# Mutating a minibinder against a GNAT family N-acetyltransferase

The target was a GNAT family N-acetyltransferase from Actinomycetes.

Target sequence: MRLEWTVAENAAWCDLVCGGRFGPRAWTSPRRTPEYYPDAVTLTPDATAADILPFVDGSAGCSVKDSFATLELPGFSILFEATWIECGPGIPEPGWRRAAAHGFPADDSVAVLSRGPATVVAHRGDGVVGLSNFSGPDESWPGAVAAVASAFPGVPVVGYEHGDALRVALDHGAEPWGPLRVWVR

Starting binder sequence: MADSSNAEIARAFEEVMLRQNGGEFNPLLFLQLLAPAARALPEDNPSRQRSERKLMEEAQGQSHKPGRVLDEMLADPEARAAIAEFVEENR

Predicted starting complex, target first:
């Protein structure tokens, strides 16, 4: 199922950035992760606090990506809720180029792409390519999707969005696949 | 920067981010650089708590409007003062 591949890609992205460990139901980092990355990502709907809490630092600012919106985490609050998506077919646009990867991993599975004020990150997963860190005018979204698809062709472009960014993605043909939540302490 | 407009502070902040990133815009770095400015406020300060929560929500999302986040923080006088000081220290 593409949802499982999408969740796996996101966990692999977090592992590439942060370094951690894959258990059967969750990815966890034993040390606090870099600012604004989660300390854990659930991999299955049946993950519980016991799959998370013993394996993370847990100090203030610890966060958990609850990929299937099924966790109960005492001592955490919900930071936000989001929707996993498969992006629509983008609109190819000249001027997108590979940018310097300052602050992102220098790895063959990663492309940082830009066009004028717009930027986006592509990460090749197994069977999908993840789109993350889009910034720019909303009208640049379809070009960003196409740029990600061109960087790692032949697989669906996937990710998650919330709020107005979710509306932008849905307006451009994204297919919603299910909820996730991010918990923070 | 205390007498500068919010637009002037925002432009100076972006210049700090660009200099630290080889002249390239990086929305996550932009948000990460706002974190030390927010942390300059006391730990129990409501402006700090609001700023930190907003930064975390924005940065862990997959799409970023970092200029909008900065504008929202600049509308809070205590956060604005902290950001102005950060820009001054990092020019």
């Amino acid at each position: 199922m593409r949802l499982e591949w999408t969740v796996a890609e996101n966990a692999a992205w977090c592992d590439l950035v942060c370094g951690g460990r894959f258990g059967p139901r969750a990815w966890t980092s034993p040390r606090r992760t870099p600012e604004y990355y989660p300390d854990a990502v659930t991999l299955t709907p049946d993950a519980t606090a016991a799959d998370i809490l013993p394996f993370v630092d847990g100090s203030a600012g610890c966060s958990v990506k609850d990929s299937f919106a099924t966790l109960e985490l005492p001592g955490f609050s919900i930071l936000f809720e989001a929707t996993w998506i498969e992006c629509g077919p983008g609109i190819p646009e000249p001027g997108w180029r590979r940018a310097a990867a300052h602050g992102f991993p220098a790895d063959d599975s990663v492309a940082v792409l830009s066009r004028g004020p717009a930027t986006v990150v592509a990460h090749r997963g197994d069977g999908v390519v993840g789109l993350s860190n889009f910034s720019g005018p909303d009208e640049s979204w379809p070009g960003a999707v196409a740029a990600v698809a061109s960087a790692f062709p032949g697989v669906p472009v996937v990710g998650y969005e919330h709020g107005d960014a979710l509306r932008v993605a849905l307006d451009h043909g994204a297919e919603p696949w299910g909820p996730l939540r991010v918990w923070v302490r | 920067m205390a007498d500068s407009s919010n637009a002037e502070i925002a432009r100076a902040f972006e210049e700090v981010m660009l200099r630290q990133n080889g002249g390239e815009f990086n929305p996550l770095l932009f948000l990460q650089l706002l974190a030390p400015a927010a942390r300059a406020l006391p730990e129990d300060n409501p402006s700090r708590q609001r700023s930190e929560r907003k930064l975390m929500e924005e940065a862990q999302g997959q799409s970023h409007k970092p200029g909008r986040v900065l504008d929202e923080m600049l509308a809070d006088p205590e956060a604005r003062a902290a950001i102005a000081e950060f820009v001054e220290e990092n020019r």

All structures and effects on binding were computed, not measured, and reflect how a structure prediction model judged the interface.

## Trial 1: leucine 28 to glutamine, arginine 39 to tyrosine, lysine 65 to phenylalanine

By the model, these mutations made the binder much less likely to bind than the starting design, which remained the template. In helix 2, Gln28 lost leucine's contact with the target's Tyr37, and Tyr39 replaced a salt bridge to the target's Glu35 with a hydrogen bond. In a loop, uncharged Phe65 gave up a salt bridge to the target's Asp138. Lost charge pairing may have contributed, but the effects could not be separated.

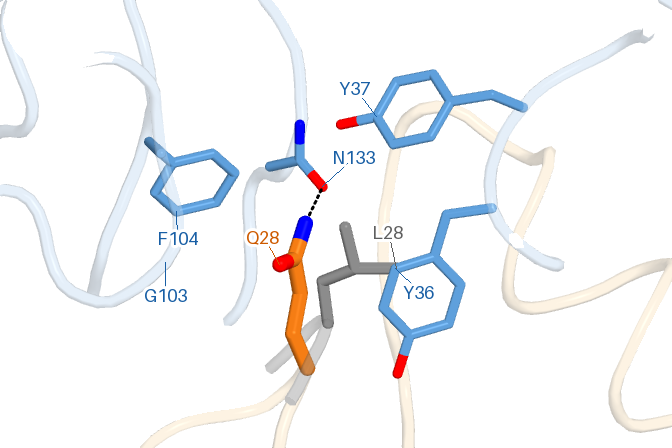
Leucine 28 to glutamine near the target's Tyr36, Tyr37 and Phe104, with the old side chain gray, the new one orange and target residues blue. These views use one predicted model apiece and draw its polar contacts as dashes; the text counts only contacts that most of the models share.

## Trial 2: leucine 55 to phenylalanine

The model rated this variant less likely to bind. Both side chains at this helix 3 position rested against the target's Tyr36, so the ring found no new partner. The binder's Gln32 also lost its hydrogen bond to the backbone of target Glu35, suggesting that the extra bulk disturbed the fit nearby.

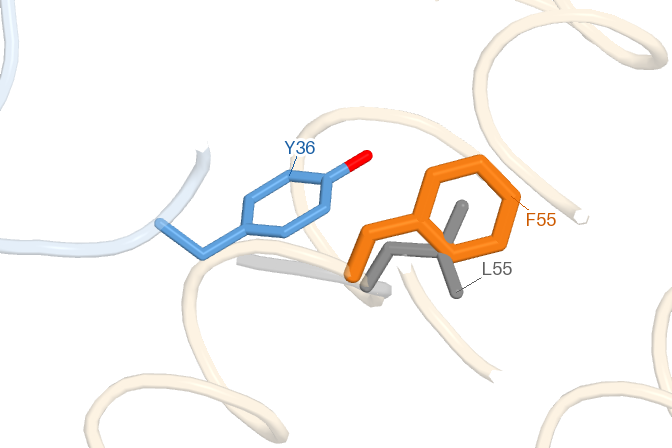
Leucine 55 to phenylalanine beside the target's Tyr36.

## Trial 3: phenylalanine 25 to glutamine

Predicted binding was about the same, and the template stayed. The binder's loop residue Phe25 had only grazed the target's Thr119 and Ser135, and glutamine made no lasting contact. The ring apparently contributed little.

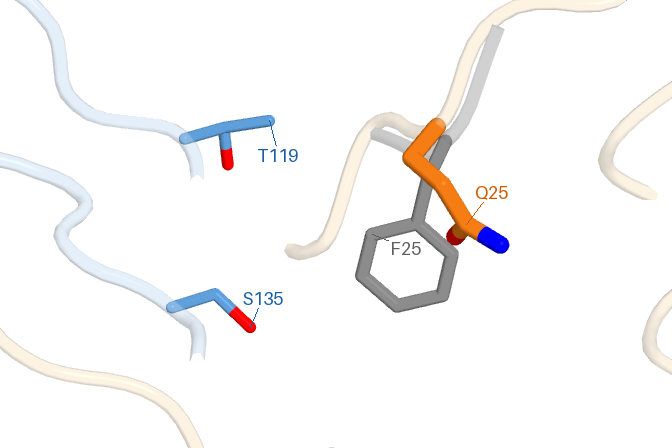
Phenylalanine 25 to glutamine, with the target's Thr119 and Ser135.

## Trial 4: proline 27 to leucine, glutamine 32 to histidine, glutamate 57 to aspartate

Together, these left the binder less likely to bind in the model. In helix 2, Leu27 lost proline's contact with target Ser135, and His32 lost the hydrogen bond to the target's Glu35 backbone. In helix 3, Asp57 still bonded to target His162 but, being a carbon shorter, no longer lay against target Leu79 and Phe80. Any of these losses could have mattered.

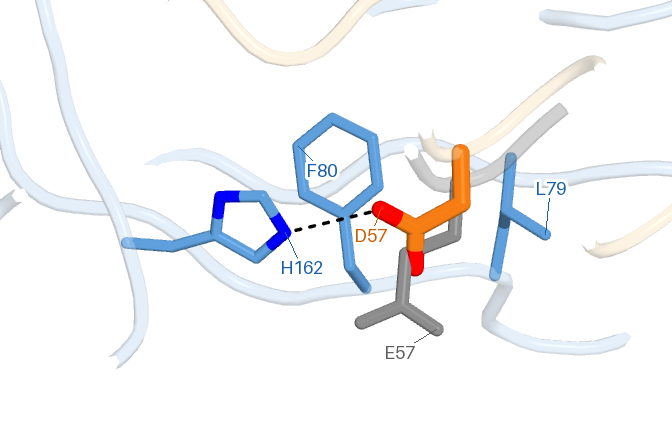
Glutamate 57 to aspartate, with the target's Leu79, Phe80 and His162.

## Trial 5: phenylalanine 25 to aspartate, leucine 28 to alanine, glutamine 62 to leucine

Binding became much less likely, by the model. Asp25 made no stable contact, and the small Ala28 touched target Phe104 but not Tyr37. The binder's loop residue Gln62 had formed backbone-to-backbone hydrogen bonds with target Asn133 and Phe134. Leu62 lost these and lay toward target Phe80 and His162 instead. Leucine has the same backbone groups, so the loop had probably shifted.

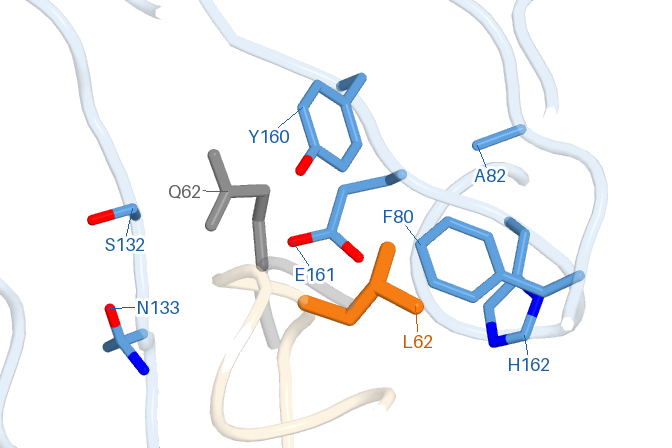
Glutamine 62 to leucine among the target's Phe80, Asn133, Tyr160 and His162.

## Trial 6: leucine 28 to phenylalanine, leucine 55 to isoleucine, glutamine 60 to threonine

This combination was predicted to be less likely to bind. Phe28 traded the target's Phe104 for Tyr36, while Ile55 kept its contact with that tyrosine. In helix 3, Gln60 had touched target Tyr36 and hydrogen-bonded to target Ser63 and, through its backbone, Tyr160. The shorter, branched Thr60 did none of this, a plausible but untested cause of the decline.

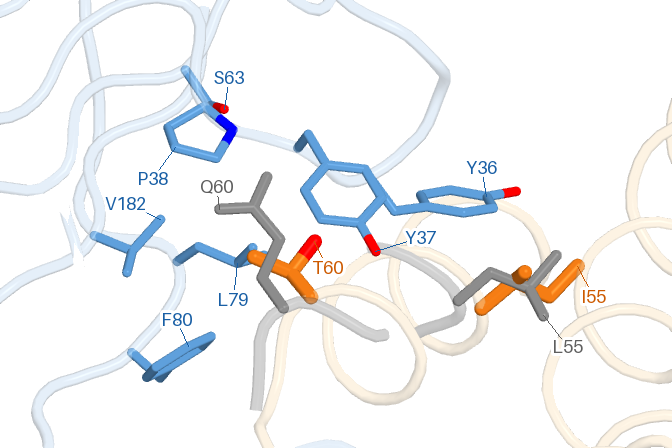
Glutamine 60 to threonine and leucine 55 to isoleucine, with the target's Tyr36, Ser63, Leu79 and Phe80.

## Trial 7: asparagine 26 to tryptophan, leucine 31 to isoleucine, lysine 65 to tyrosine

The model found this variant about as likely to bind as the template, which was kept. In its loop, the large Trp26 spread across target Ala99, His102, Val112, Ser114 and Thr119. Ile31 lost a faint contact with target Tyr36, and Tyr65 exchanged lysine's polar bonds for contact with target Ala165. Gains and losses may have cancelled.

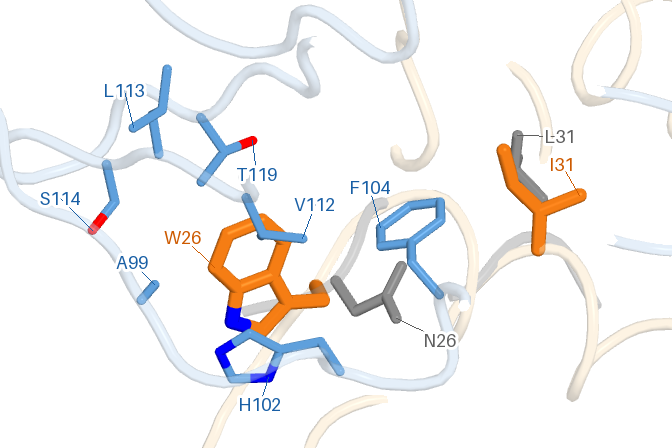
Asparagine 26 to tryptophan and leucine 31 to isoleucine, with the target's Ala99, His102, Val112 and Thr119.

## Trial 8: leucine 31 to arginine, methionine 56 to phenylalanine, glutamate 57 to glutamine

The resulting design was judged much less likely to bind. The model could not place it reliably on the target, so there were no new contacts to interpret. In the template, Met56 of helix 3 had nestled among target Tyr36, Leu79 and Val184. A rigid ring might fit there poorly, but the other mutations could also have been responsible.

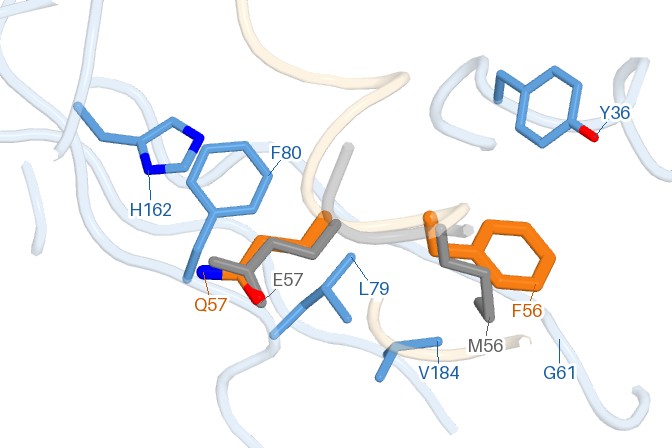
Methionine 56 to phenylalanine and glutamate 57 to glutamine, with the target's Tyr36, Leu79, His162 and Val184.

## Trial 9: methionine 56 to tyrosine

Tyrosine made binding less likely in the prediction. It kept methionine's partners and added hydrogen bonds to the target's Ser63 and Gly61 backbone, so the contacts did not explain the outcome. Together with trial 8, this suggested that the site suited a flexible chain better than an aromatic ring.

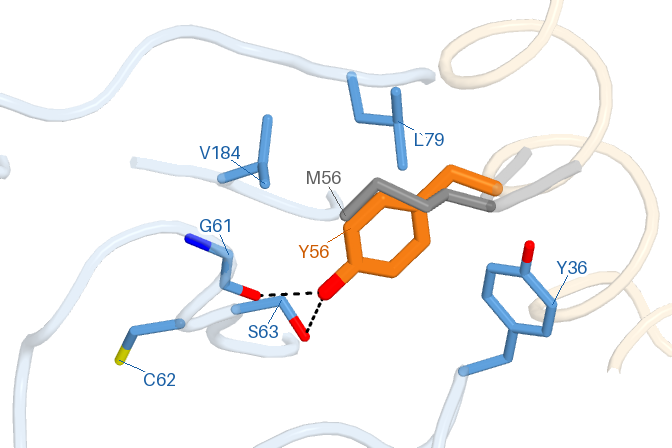
Methionine 56 to tyrosine among the target's Tyr36, Gly61, Ser63, Leu79 and Val184.

## Trial 10: glycine 61 to isoleucine

Here the model called the binder less likely to bind. Ile61, in the loop after helix 3, pressed against target Phe80 and His162, which glycine had only brushed. However, the binder's Ser63 lost contact with target Phe134, and its Gln32 lost the bond to target Glu35. Glycine permits backbone angles that isoleucine resists, and the loop may have needed that freedom.

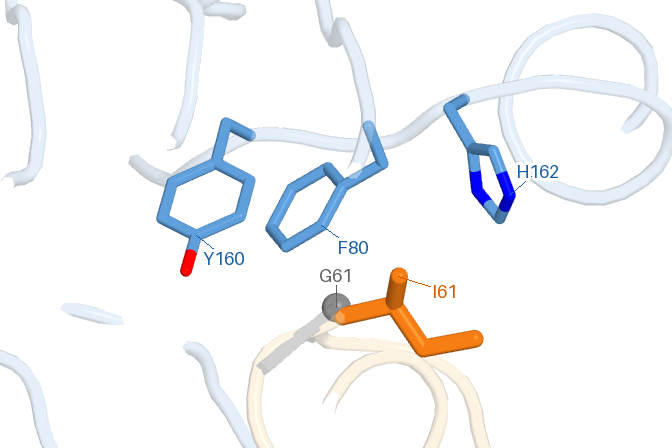
Glycine 61 to isoleucine, with the target's Phe80, Tyr160 and His162.

## Trial 11: glutamate 24 to valine

The computed likelihood of binding was essentially unchanged, and the mutation was not kept. The binder's loop residue Glu24 had only skimmed target Ala99 and Ala100, and valine found no regular partner. In this template, there seemed little to lose.

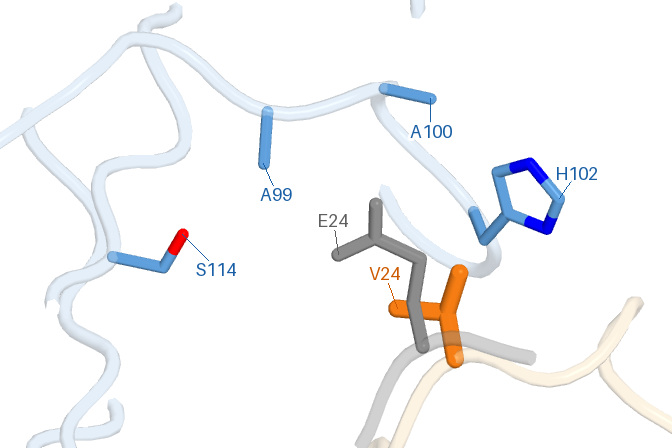
Glutamate 24 to valine near the target's Ala99, Ala100 and His102.

## Trial 12: glutamate 24 to glutamine, glutamine 62 to proline, serine 63 to aspartate

By the model, this trio was much less likely to bind. Gln24 stayed clear of the target, and Pro62 retained backbone bonding to the target's Asn133–Phe134 loop but lost contact with its Ser132. The binder's Ser63 had hydrogen-bonded to target Glu161, whereas Asp63 put a negative charge beside that acid. Repulsion was a likely contributor, though no variant isolated it.

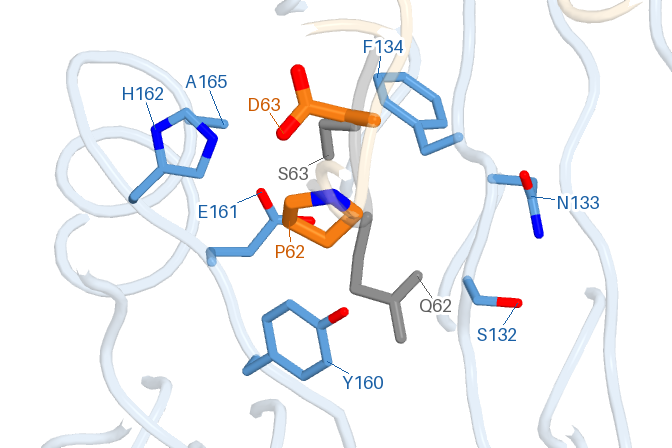
Glutamine 62 to proline and serine 63 to aspartate, with the target's Asn133, Phe134 and Glu161.

## Trial 13: glutamine 60 to methionine

With methionine, the binder was more likely to bind according to the model, and it became the template. Met60 gave up the hydrogen bond to target Ser63 but kept the backbone bond to target Tyr160. It still touched target Tyr36 and Phe80, and now reached Pro38 and Val182. This largely hydrophobic pocket apparently preferred a long nonpolar chain to an amide, and the short threonine of trial 6 had not reached as far.

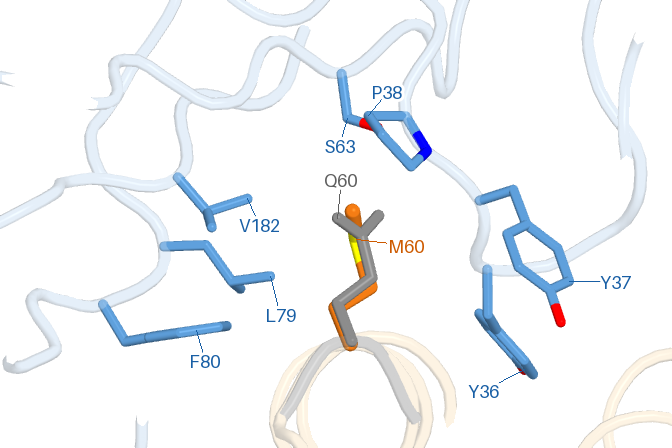
Glutamine 60 to methionine among the target's Tyr36, Pro38, Ser63, Phe80 and Val182.

## Trial 14: asparagine 26 to methionine, leucine 28 to glutamine, arginine 53 to histidine

Against the Met60 template, modelled binding became less likely. Met26 lost asparagine's hydrogen bond to the target's His102 backbone, and Gln28 again lost target Tyr37. In helix 3, His53 still touched target Leu79 but lacked the longer arginine's bond to the target's Ile78 backbone. Every replacement of Leu28 had accompanied a decline, although always alongside other mutations.

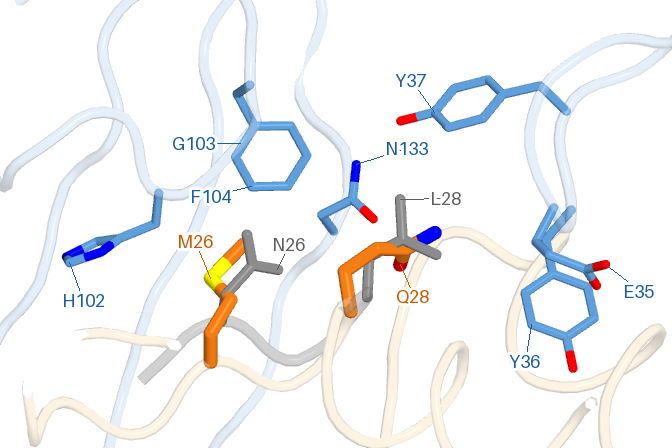
Leucine 28 to glutamine and asparagine 26 to methionine, with the target's Tyr37, His102 and Phe104.

## Trial 15: lysine 65 to asparagine

The model considered this mutant less likely to bind. Lysine had formed a salt bridge with target Asp138 and a hydrogen bond to the target's Gly136 backbone, while the short, neutral asparagine held no contact. Length and positive charge therefore seemed useful here. In trial 7, new contacts from Tyr65 or Trp26 may have offset the same loss.

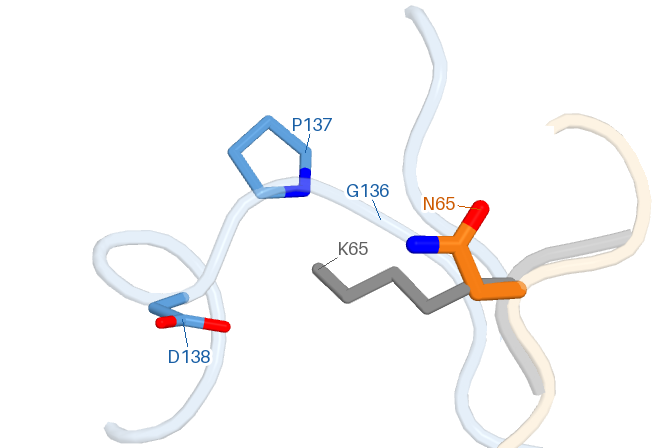
Lysine 65 to asparagine beside the target's Gly136, Pro137 and Asp138.

## Trial 16: lysine 54 to arginine, alanine 59 to glycine, alanine 79 to leucine

These mutations made the binder more likely to bind, by the model, and all were carried into the template. Neither position 54 in helix 3 nor position 79 in helix 5 contacted the target consistently, before or after. Gly59, in helix 3, loosened alanine's contact with target Tyr36. Elsewhere, the binder's Glu24 gained a salt bridge to target Arg97, and its Leu31 settled against target Tyr36. The benefit may have been indirect, and no single mutation could be credited.

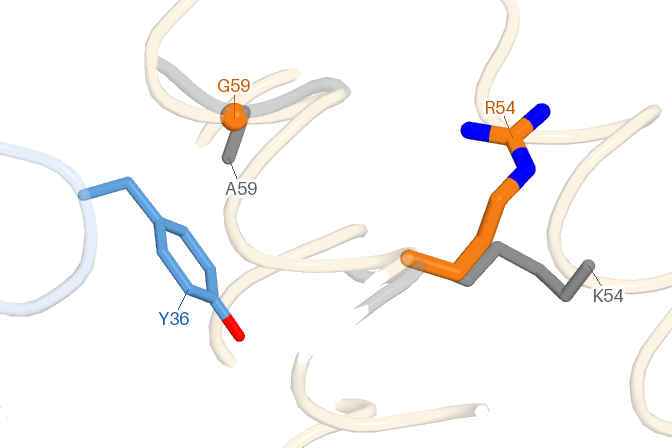
Alanine 59 to glycine and lysine 54 to arginine, with the target's Tyr36.

## Trial 17: glutamate 24 to glutamine, leucine 31 to tyrosine, arginine 53 to glutamate

Compared with that template, the variant was predicted to be less likely to bind. Neutral Gln24 lost the salt bridge to target Arg97, and Glu53 lost the bond to the target's Ile78 backbone, having no donor in its side chain. Tyr31 contacted target Tyr36, but the binder's Leu55 and Met56 no longer did. The decline could have come from any of these shifts.

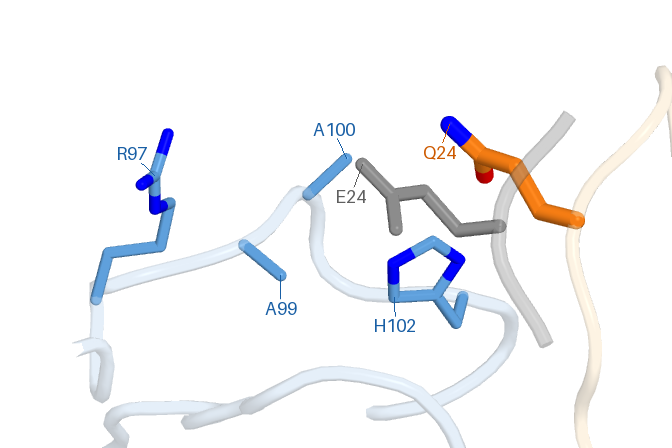
Glutamate 24 to glutamine, with the target's Arg97 and His102.

## The final design

The best design came from trial 16 and combined lysine 54 to arginine, alanine 59 to glycine, glutamine 60 to methionine and alanine 79 to leucine. By the model, it was much more likely to bind than the starting design, and its interface was predicted with confidence.

Final binder sequence: MADSSNAEIARAFEEVMLRQNGGEFNPLLFLQLLAPAARALPEDNPSRQRSERRLMEEGMGQSHKPGRVLDEMLADPELRAAIAEFVEENR

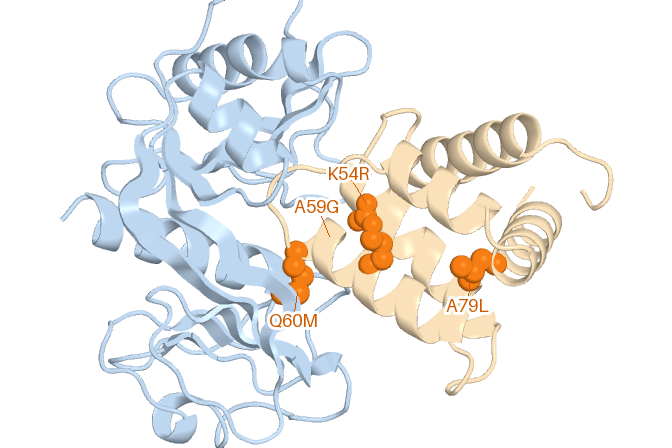
The final complex, with the target pale blue, the binder pale orange and the side chains that differ from the start as orange spheres.

## What this target wants from a binder

The predictions favored nonpolar, nonaromatic side chains around the target's Tyr36. The clearest case was binder Met60, reaching toward target Pro38, Phe80 and Val182. Met56 and Leu55 were preferred to aromatic rings, and Leu28 appeared to suit target Tyr37 and Phe104.

In the binder's loop after helix 3, the model favored glycine at 61 and lysine at 65, facing target Asp138. The best design also kept Gln62 and His64 bonded to the backbone of target Asn133 and Phe134, with a neutral hydrogen-bonding Ser63 beside target Glu161.

Other polar contacts were tested only in combination or on an earlier template. The favored design paired binder Glu24 with target Arg97, Gln32 and Arg39 with target Glu35, Arg53 with the target's Ile78 backbone, and Glu57 with target His162.

The predictions argued against rings at binder positions 55 and 56, a branched side chain at 61 and a short neutral one at 65. More tentatively, they disfavored an acid at 63 and shorter side chains at 53, 57 and 60.